# Editing a minibinder against a NIPSNAP domain-containing protein

The target was a NIPSNAP domain-containing protein from Sordariomycetes.

Target sequence: MTLAVRGVVELFRLVNRQHELHRQILAFSLSHDCTSVRIYGHYAEIKGKLTTYYHHPIHSYRFENEEEEGKWAAHRFVKNVYEKWVPDHYERICSAINQLPLVSEFFVELW

Starting binder sequence: DKFIRAFLKALALIREDGGKLSPPQAYFLFFELLGLLSEEEREKYSEEELARIYGEAAKEIAKMAGKLSEEEFKKAAKEEIEKVKRRVEKERQ

Computed backbone of the complex, before any changes:
Amino acid sequence: MTLAVRGVVELFRLVNRQHELHRQILAFSLSHDCTSVRIYGHYAEIKGKLTTYYHHPIHSYRFENEEEEGKWAAHRFVKNVYEKWVPDHYERICSAINQLPLVSEFFVELW
Amino acid sequence: DKFIRAFLKALALIREDGGKLSPPQAYFLFFELLGLLSEEEREKYSEEELARIYGEAAKEIAKMAGKLSEEEFKKAAKEEIEKVKRRVEKERQ
């Protein structure tokens, strides 16, 4: 999970679009035990050449206490991620990949 | 990170030689190639070995960009990475 976020940040640095990612959720993860599920958003803070990575709890569900409401909340969250965040993130990544410079122009200097 | 540099260079080579990637191809390459090696494998190889693994694969993947169906492209790209990875392992012995 963290590798994917770092990969996206470094891709965007190469195309000089890293500022678009500042404090934006770049990945989601799930953690669970026998009684609950927790959803985390992973984001980065970008200040010049420094990148700091964070994760933040977005939602928590307990299976016993929130069966009906928890199912609806989880459904709405998953639906929103799928219908809005995923398409936006997909387009952003694809755009950046297709902006990658010629290897002789960039990677020689950046290595 | 040595791995991320090798990986991004490979993406740039594929785009440079293969042209503009379709959205499905771009998305596949980014995430599938990023996750193809395990954490142990990424630490095991030197920066030069990673650059060779991804660079050699990138040359073959670029030839097939725009020439194969999406499913054929994904399968062939994975096979090229594995093929180069095995070659590097054999040479270390």
């Amino acid at each position: 999970m963290t590798l994917a976020v770092r990969g996206v940040v470094e891709l965007f640095r190469l195309v000089n679009r890293q500022h678009e990612l500042h404090r934006q959720i770049l990945a989601f993860s799930l953690s669970h035990d026998c009684t609950s599920v927790r959803i985390y958003g992973h984001y980065a803070e970008i200040k010049g050449k420094l990148t700091t990575y964070y994760h933040h709890p977005i939602h928590s569900y307990r299976f016993e206490n929130e069966e009906e409401e928890g199912k609806w909340a989880a459904h709405r969250f998953v639906k929103n991620v799928y219908e809005k965040w995923v398409p936006d993130h997909y387009e952003r990544i694809c755009s950046a990949i297709n902006q990658l410079p010629l290897v002789s122009e960039f990677f020689v200097e950046l290595w | 990170d040595k791995f991320i540099r090798a990986f991004l260079k490979a993406l740039a080579l594929i785009r440079e030689d293969g042209g503009k990637l379709s959205p499905p191809q771009a998305y596949f390459l980014f995430f599938e190639l990023l996750g193809l090696l395990s954490e142990e494998e990424r630490e095991k190889y030197s920066e030069e070995e990673l650059a060779r693994i991804y660079g050699e694969a990138a040359k073959e993947i670029a030839k097939m960009a725009g020439k194969l169906s999406e499913e054929e492209f994904k399968k062939a790209a994975k096979e090229e990475i594995e093929k180069v990875k095995r070659r590097v392992e054999k040479e270390r012995q």

All structures and binding outcomes here were computed rather than measured.

## K9→L

With K9→L in the binder's first helix, computed binding went down. The lysine had lain against target V103, F107 and W111, whereas the leucine met only target F106, which binder L8 also picked up. Lysine's longer chain probably spanned this hydrophobic patch better. The starting sequence remained the working design.

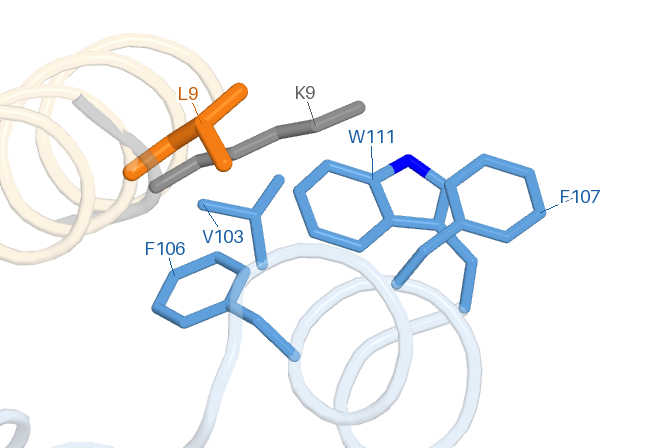
K9→L, with the old side chain in gray, the new one in orange and target V103, F106, F107 and W111 in blue. In every panel, a dashed line is a polar contact in that particular model; the text goes by what most predictions agree on, which may be fewer bonds.

## R15→Q and L21→Y

Pairing R15→Q in helix 1 with L21→Y in the following loop sent computed binding sharply down. R15 had hydrogen-bonded to the backbone of target N98 and L100, and the backbone of L21 to target N98. The variant could not be placed reliably on the target, leaving the responsible edit unknown.

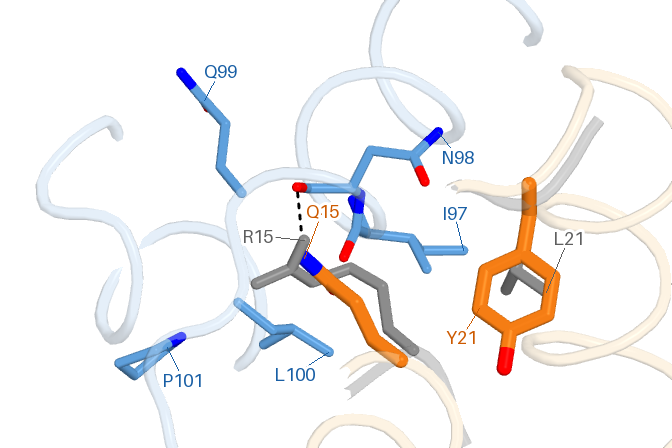
R15→Q and L21→Y beside target I97, N98 and L100.

## Y27→A

Computed binding went up with Y27→A in helix 2. Alanine still touched target Y90, as tyrosine had. Binder L11 gained target I97, and binder P23 gained target E91 but lost its backbone hydrogen bond to Y90, while binder I4 left target L3 and R6. Removing the bulky ring may have let the helices settle more comfortably. The edit entered the working design.

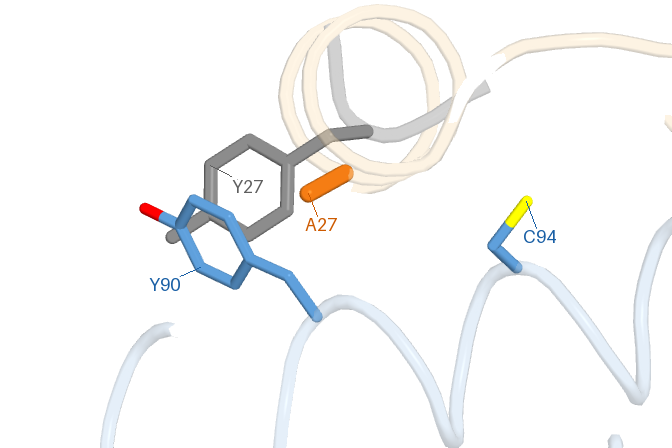
Y27→A near target Y90 and C94.

## D1→S and F31→Y

This variant combined D1→S at the N-terminus with F31→Y in helix 2, and computed binding went up. Serine gave up the aspartate's salt bridge to target R6, a residue that binder I4 now touched again. Tyrosine kept the ring's contact with target I93 and added a hydrogen bond to target H89. That bond was a plausible source of the gain, though neither edit was tested alone. Both were carried forward.

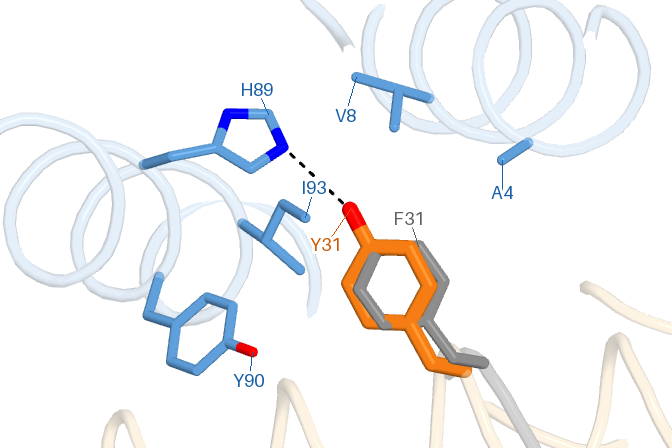
F31→Y with target H89, Y90 and I93.

## K9→S and Y31→L

When K9→S and Y31→L were made together, computed binding went down steeply. K9 had rested on target V103 and F107, and Y31 had engaged target H89 and I93. No dependable bound arrangement emerged. Shortening side chains on both helices may have removed too much contact, but their shares could not be separated.

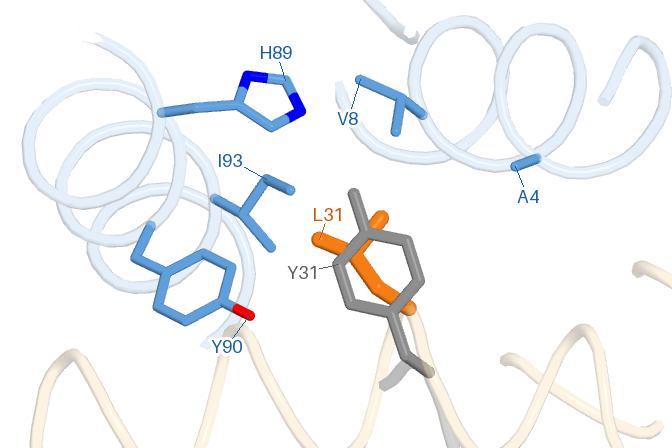
Y31→L among target V8, H89 and I93.

## L21→P

The loop edit L21→P took computed binding far down. Leucine's backbone had hydrogen-bonded to target N98, while proline only grazed target C94. Binder K20 also lost target N98, and binder R15 lost target I97. Proline has no amide hydrogen and restricts the backbone, so it probably disrupted both the bond and the loop's shape.

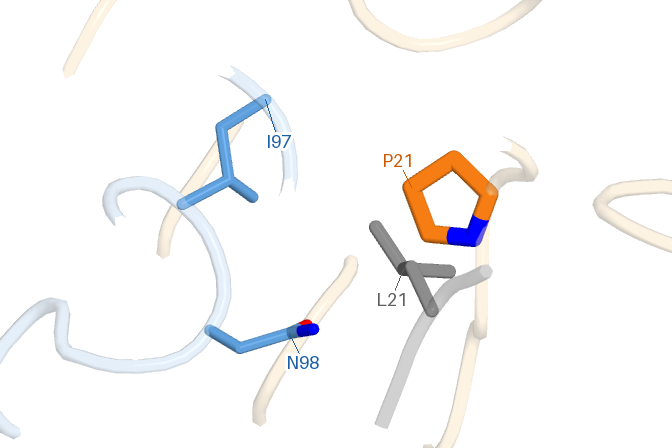
L21→P next to target I97 and N98.

## R15→T and P24→E

Computed binding went up when R15→T in helix 1 was joined by P24→E in helix 2. Arginine had contacted target I97, N98 and L100, with hydrogen bonds to the target backbone; threonine retained just the I97 contact. Glutamate lay against target Y90, where proline had had no consistent partner. Those hydrogen bonds thus appeared dispensable, and the working design took both edits.

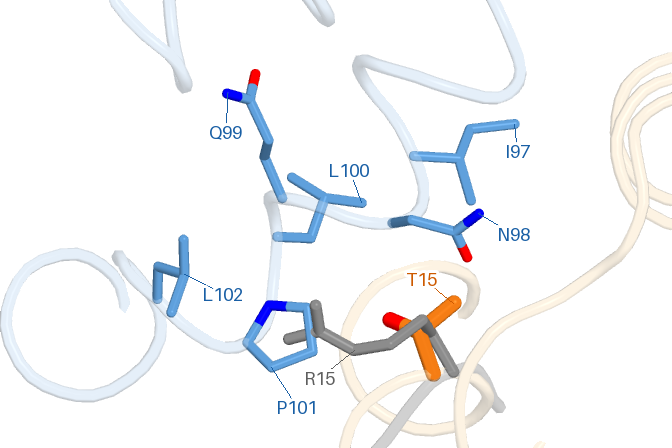
R15→T alongside target I97, N98 and L100.

## T15→R and F73→A

With T15→R and the helix 5 edit F73→A, computed binding went down by a wide margin. Arginine replaced threonine's packing against target I97 with hydrogen bonds to the backbone of I97, N98 and L100. Among other shifts, however, binder K20 and L21 lost their hold on target N98. Position 73 made no lasting target contact in either form, so alanine may have weakened the binder's own fold. Either edit could have been responsible.

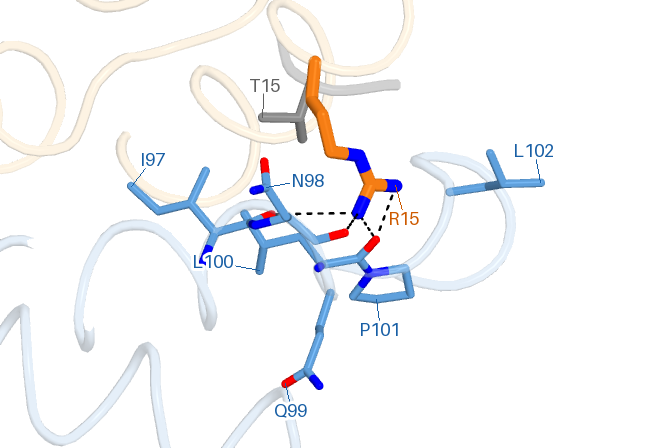
T15→R facing the target stretch from I97 to L102.

## R5→I and P23→V

R5→I in helix 1 and P23→V at the start of helix 2 brought computed binding down heavily. R5 had had no regular target partner, whereas P23 had nestled against target Y90, E91 and C94. That made the proline the likelier loss, although the variant gave no trustworthy complex to inspect.

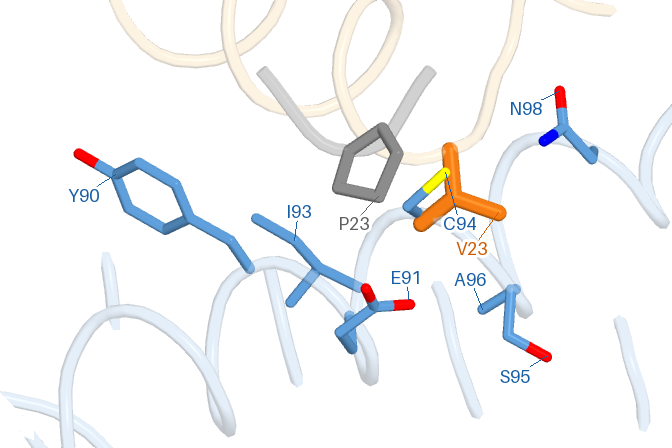
P23→V overlaid on the earlier design's pose, near target Y90, E91 and C94.

## E24→P

Computed binding held about level after the reversion E24→P. Glutamate's contact with target Y90 disappeared, and binder A12 gained target F107. This suggested that the earlier gain from R15→T with P24→E had owed more to the threonine. The working design kept E24.

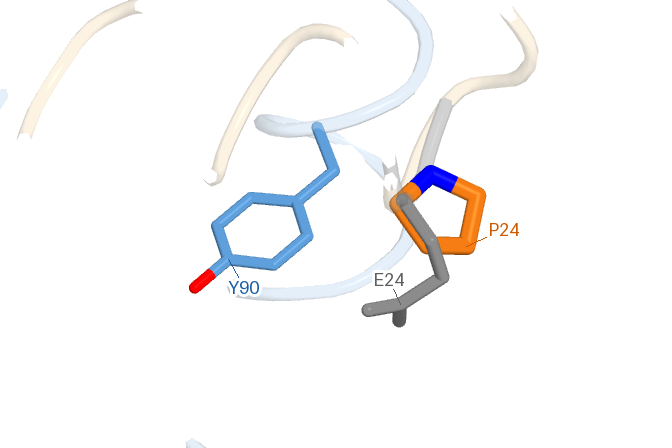
E24→P beside target Y90.

## F30→A

After F30→A in helix 2, computed binding went far down. The phenylalanine had bridged target G7 and V8 on one helix and target I93 and I97 on another. With alanine, the binder's placement became uncertain, presumably because a methyl group could not fill that hydrophobic space.

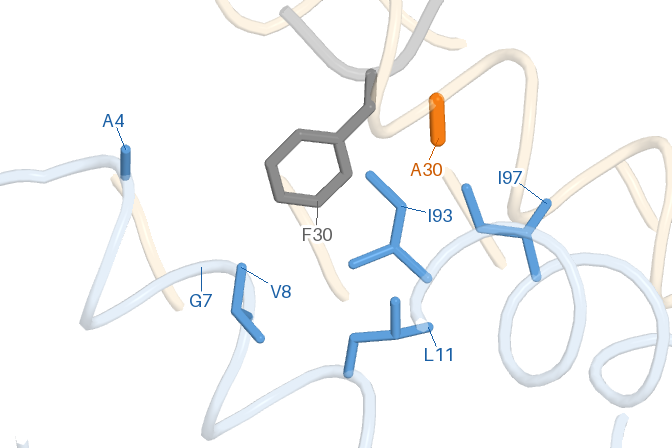
F30→A superimposed on the earlier design's pose, amid target G7, V8, I93 and I97.

## L8→M

For L8→M in helix 1, computed binding went down. Methionine kept leucine's contacts with target E10, L11 and L14 and added target G7. Elsewhere, binder Y31 gained target A4 and binder T15 lost target I97. The contacts offered no clear explanation, though the more flexible methionine may have cost more to hold in place.

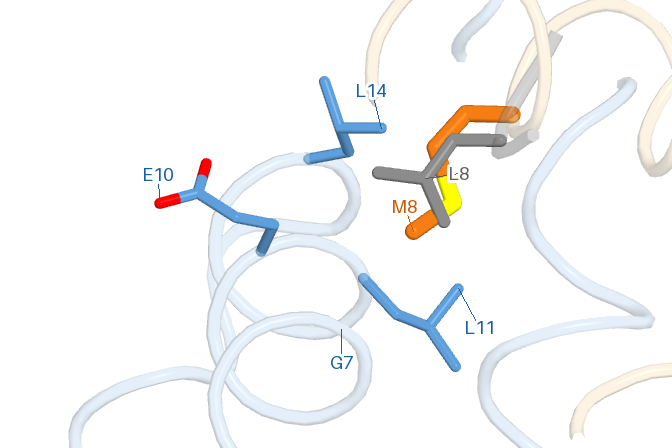
L8→M with target G7, E10, L11 and L14.

## P23→H and A26→E

The helix 2 edits P23→H and A26→E drove computed binding sharply down. Both original residues had sat against target C94, with P23 also meeting target Y90 and E91. The variant had no convincing binding position. Larger, polar side chains may have crowded this close approach between helices.

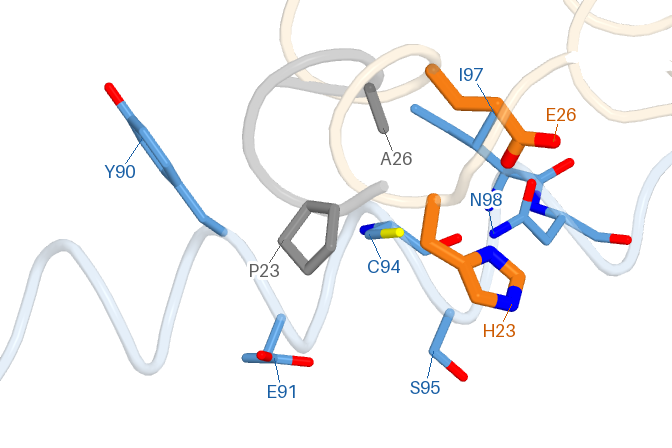
P23→H and A26→E laid onto the earlier design's pose, by target Y90, E91 and C94.

## E16→G

E16→G, late in helix 1, left computed binding essentially unchanged. Glutamate had only brushed target S104, and glycine scarcely reached target P101, consistent with a position that contributed little. The edit was not kept.

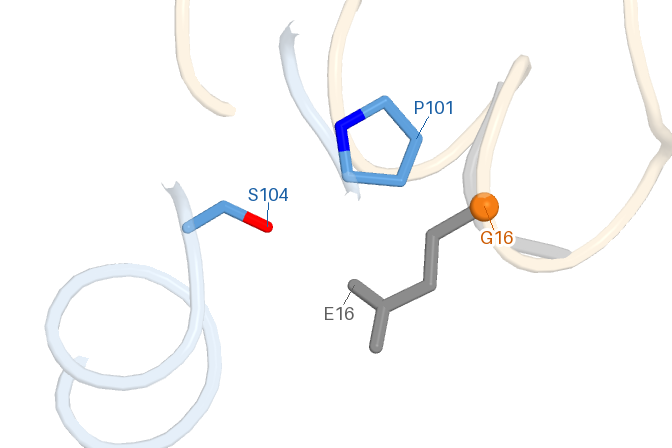
E16→G near target P101 and S104.

## F30→L

Computed binding went down markedly with F30→L. Leucine still reached target V8 and I93 but lost target G7 and I97, while binder Y31 gained target A4. Together with the alanine result, this large drop implied that hydrophobicity alone was insufficient and that the site favored the breadth of an aromatic ring.

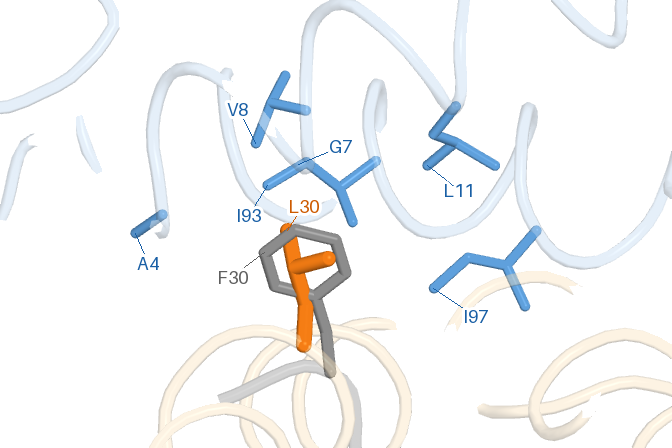
F30→L among target G7, V8, I93 and I97.

## A12→P and L21→M

In the variant carrying A12→P and L21→M, computed binding went down steeply. A12 had touched target L100, and L21 had supplied the backbone hydrogen bond to target N98. No reliable complex was predicted. Methionine can make the same backbone bond, so a proline distorting helix 1 seemed the likelier cause, though it was not tested separately.

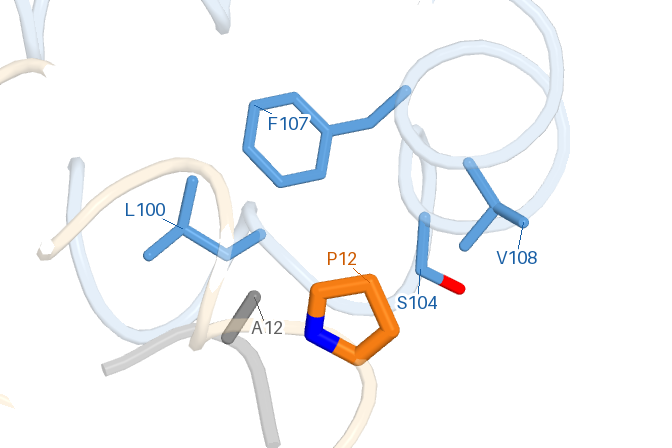
A12→P overlaid on the earlier design's pose, with target L100, S104 and F107.

## P23→A and A26→V

Combining P23→A with A26→V sent computed binding far down. Proline and alanine had fitted closely around target C94, and their replacements yielded no well-defined complex. Losing proline's rigidity or adding valine's branched bulk could each have spoiled the fit. The working design stayed as it was.

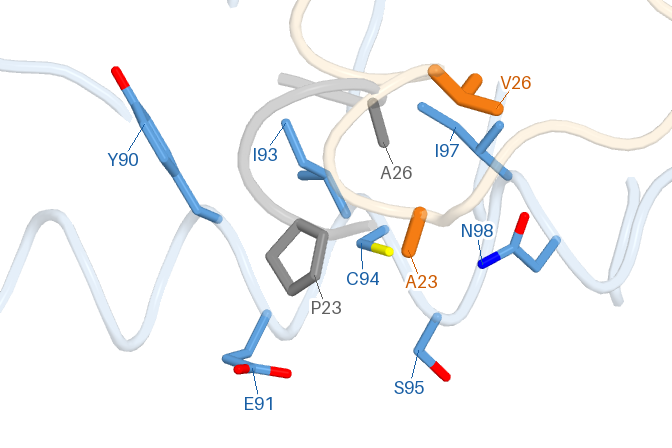
P23→A and A26→V superimposed on the earlier design's pose, beside target Y90, E91 and C94.

## D1→S, R15→T, P24→E, Y27→A and F31→Y together

The best design carried these five edits, and its computed binding was far above that of the start.

Final binder sequence: SKFIRAFLKALALITEDGGKLSPEQAAFLFYELLGLLSEEEREKYSEEELARIYGEAAKEIAKMAGKLSEEEFKKAAKEEIEKVKRRVEKERQ

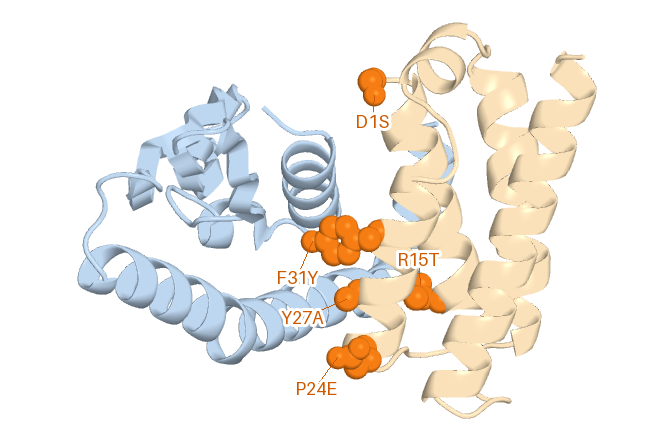
The final complex, with the target in pale blue, the binder in pale orange and side chains that differ from the start as orange spheres.

The predictions favored a binder that covered the target's hydrophobic helical surface with closely matched side chains. Binder F30 was the clearest anchor, its ring spanning target G7, V8, I93 and I97. Nearby, they favored a small residue at binder position 27 and, on evidence from paired edits, a tyrosine at 31 reaching target H89 and compact P23 and A26 against target C94. Along helix 1, leucine was preferred at 8, lysine at 9 and probably threonine at 15, while positions 16 and 24 tolerated the changes tried.

The predictions argued against shrinking binder F30 or placing proline at 21, whose backbone bonded to target N98. Less directly, they disfavored replacing binder P23, enlarging A26 or putting proline inside helix 1. Extra contacts alone did not ensure better computed binding.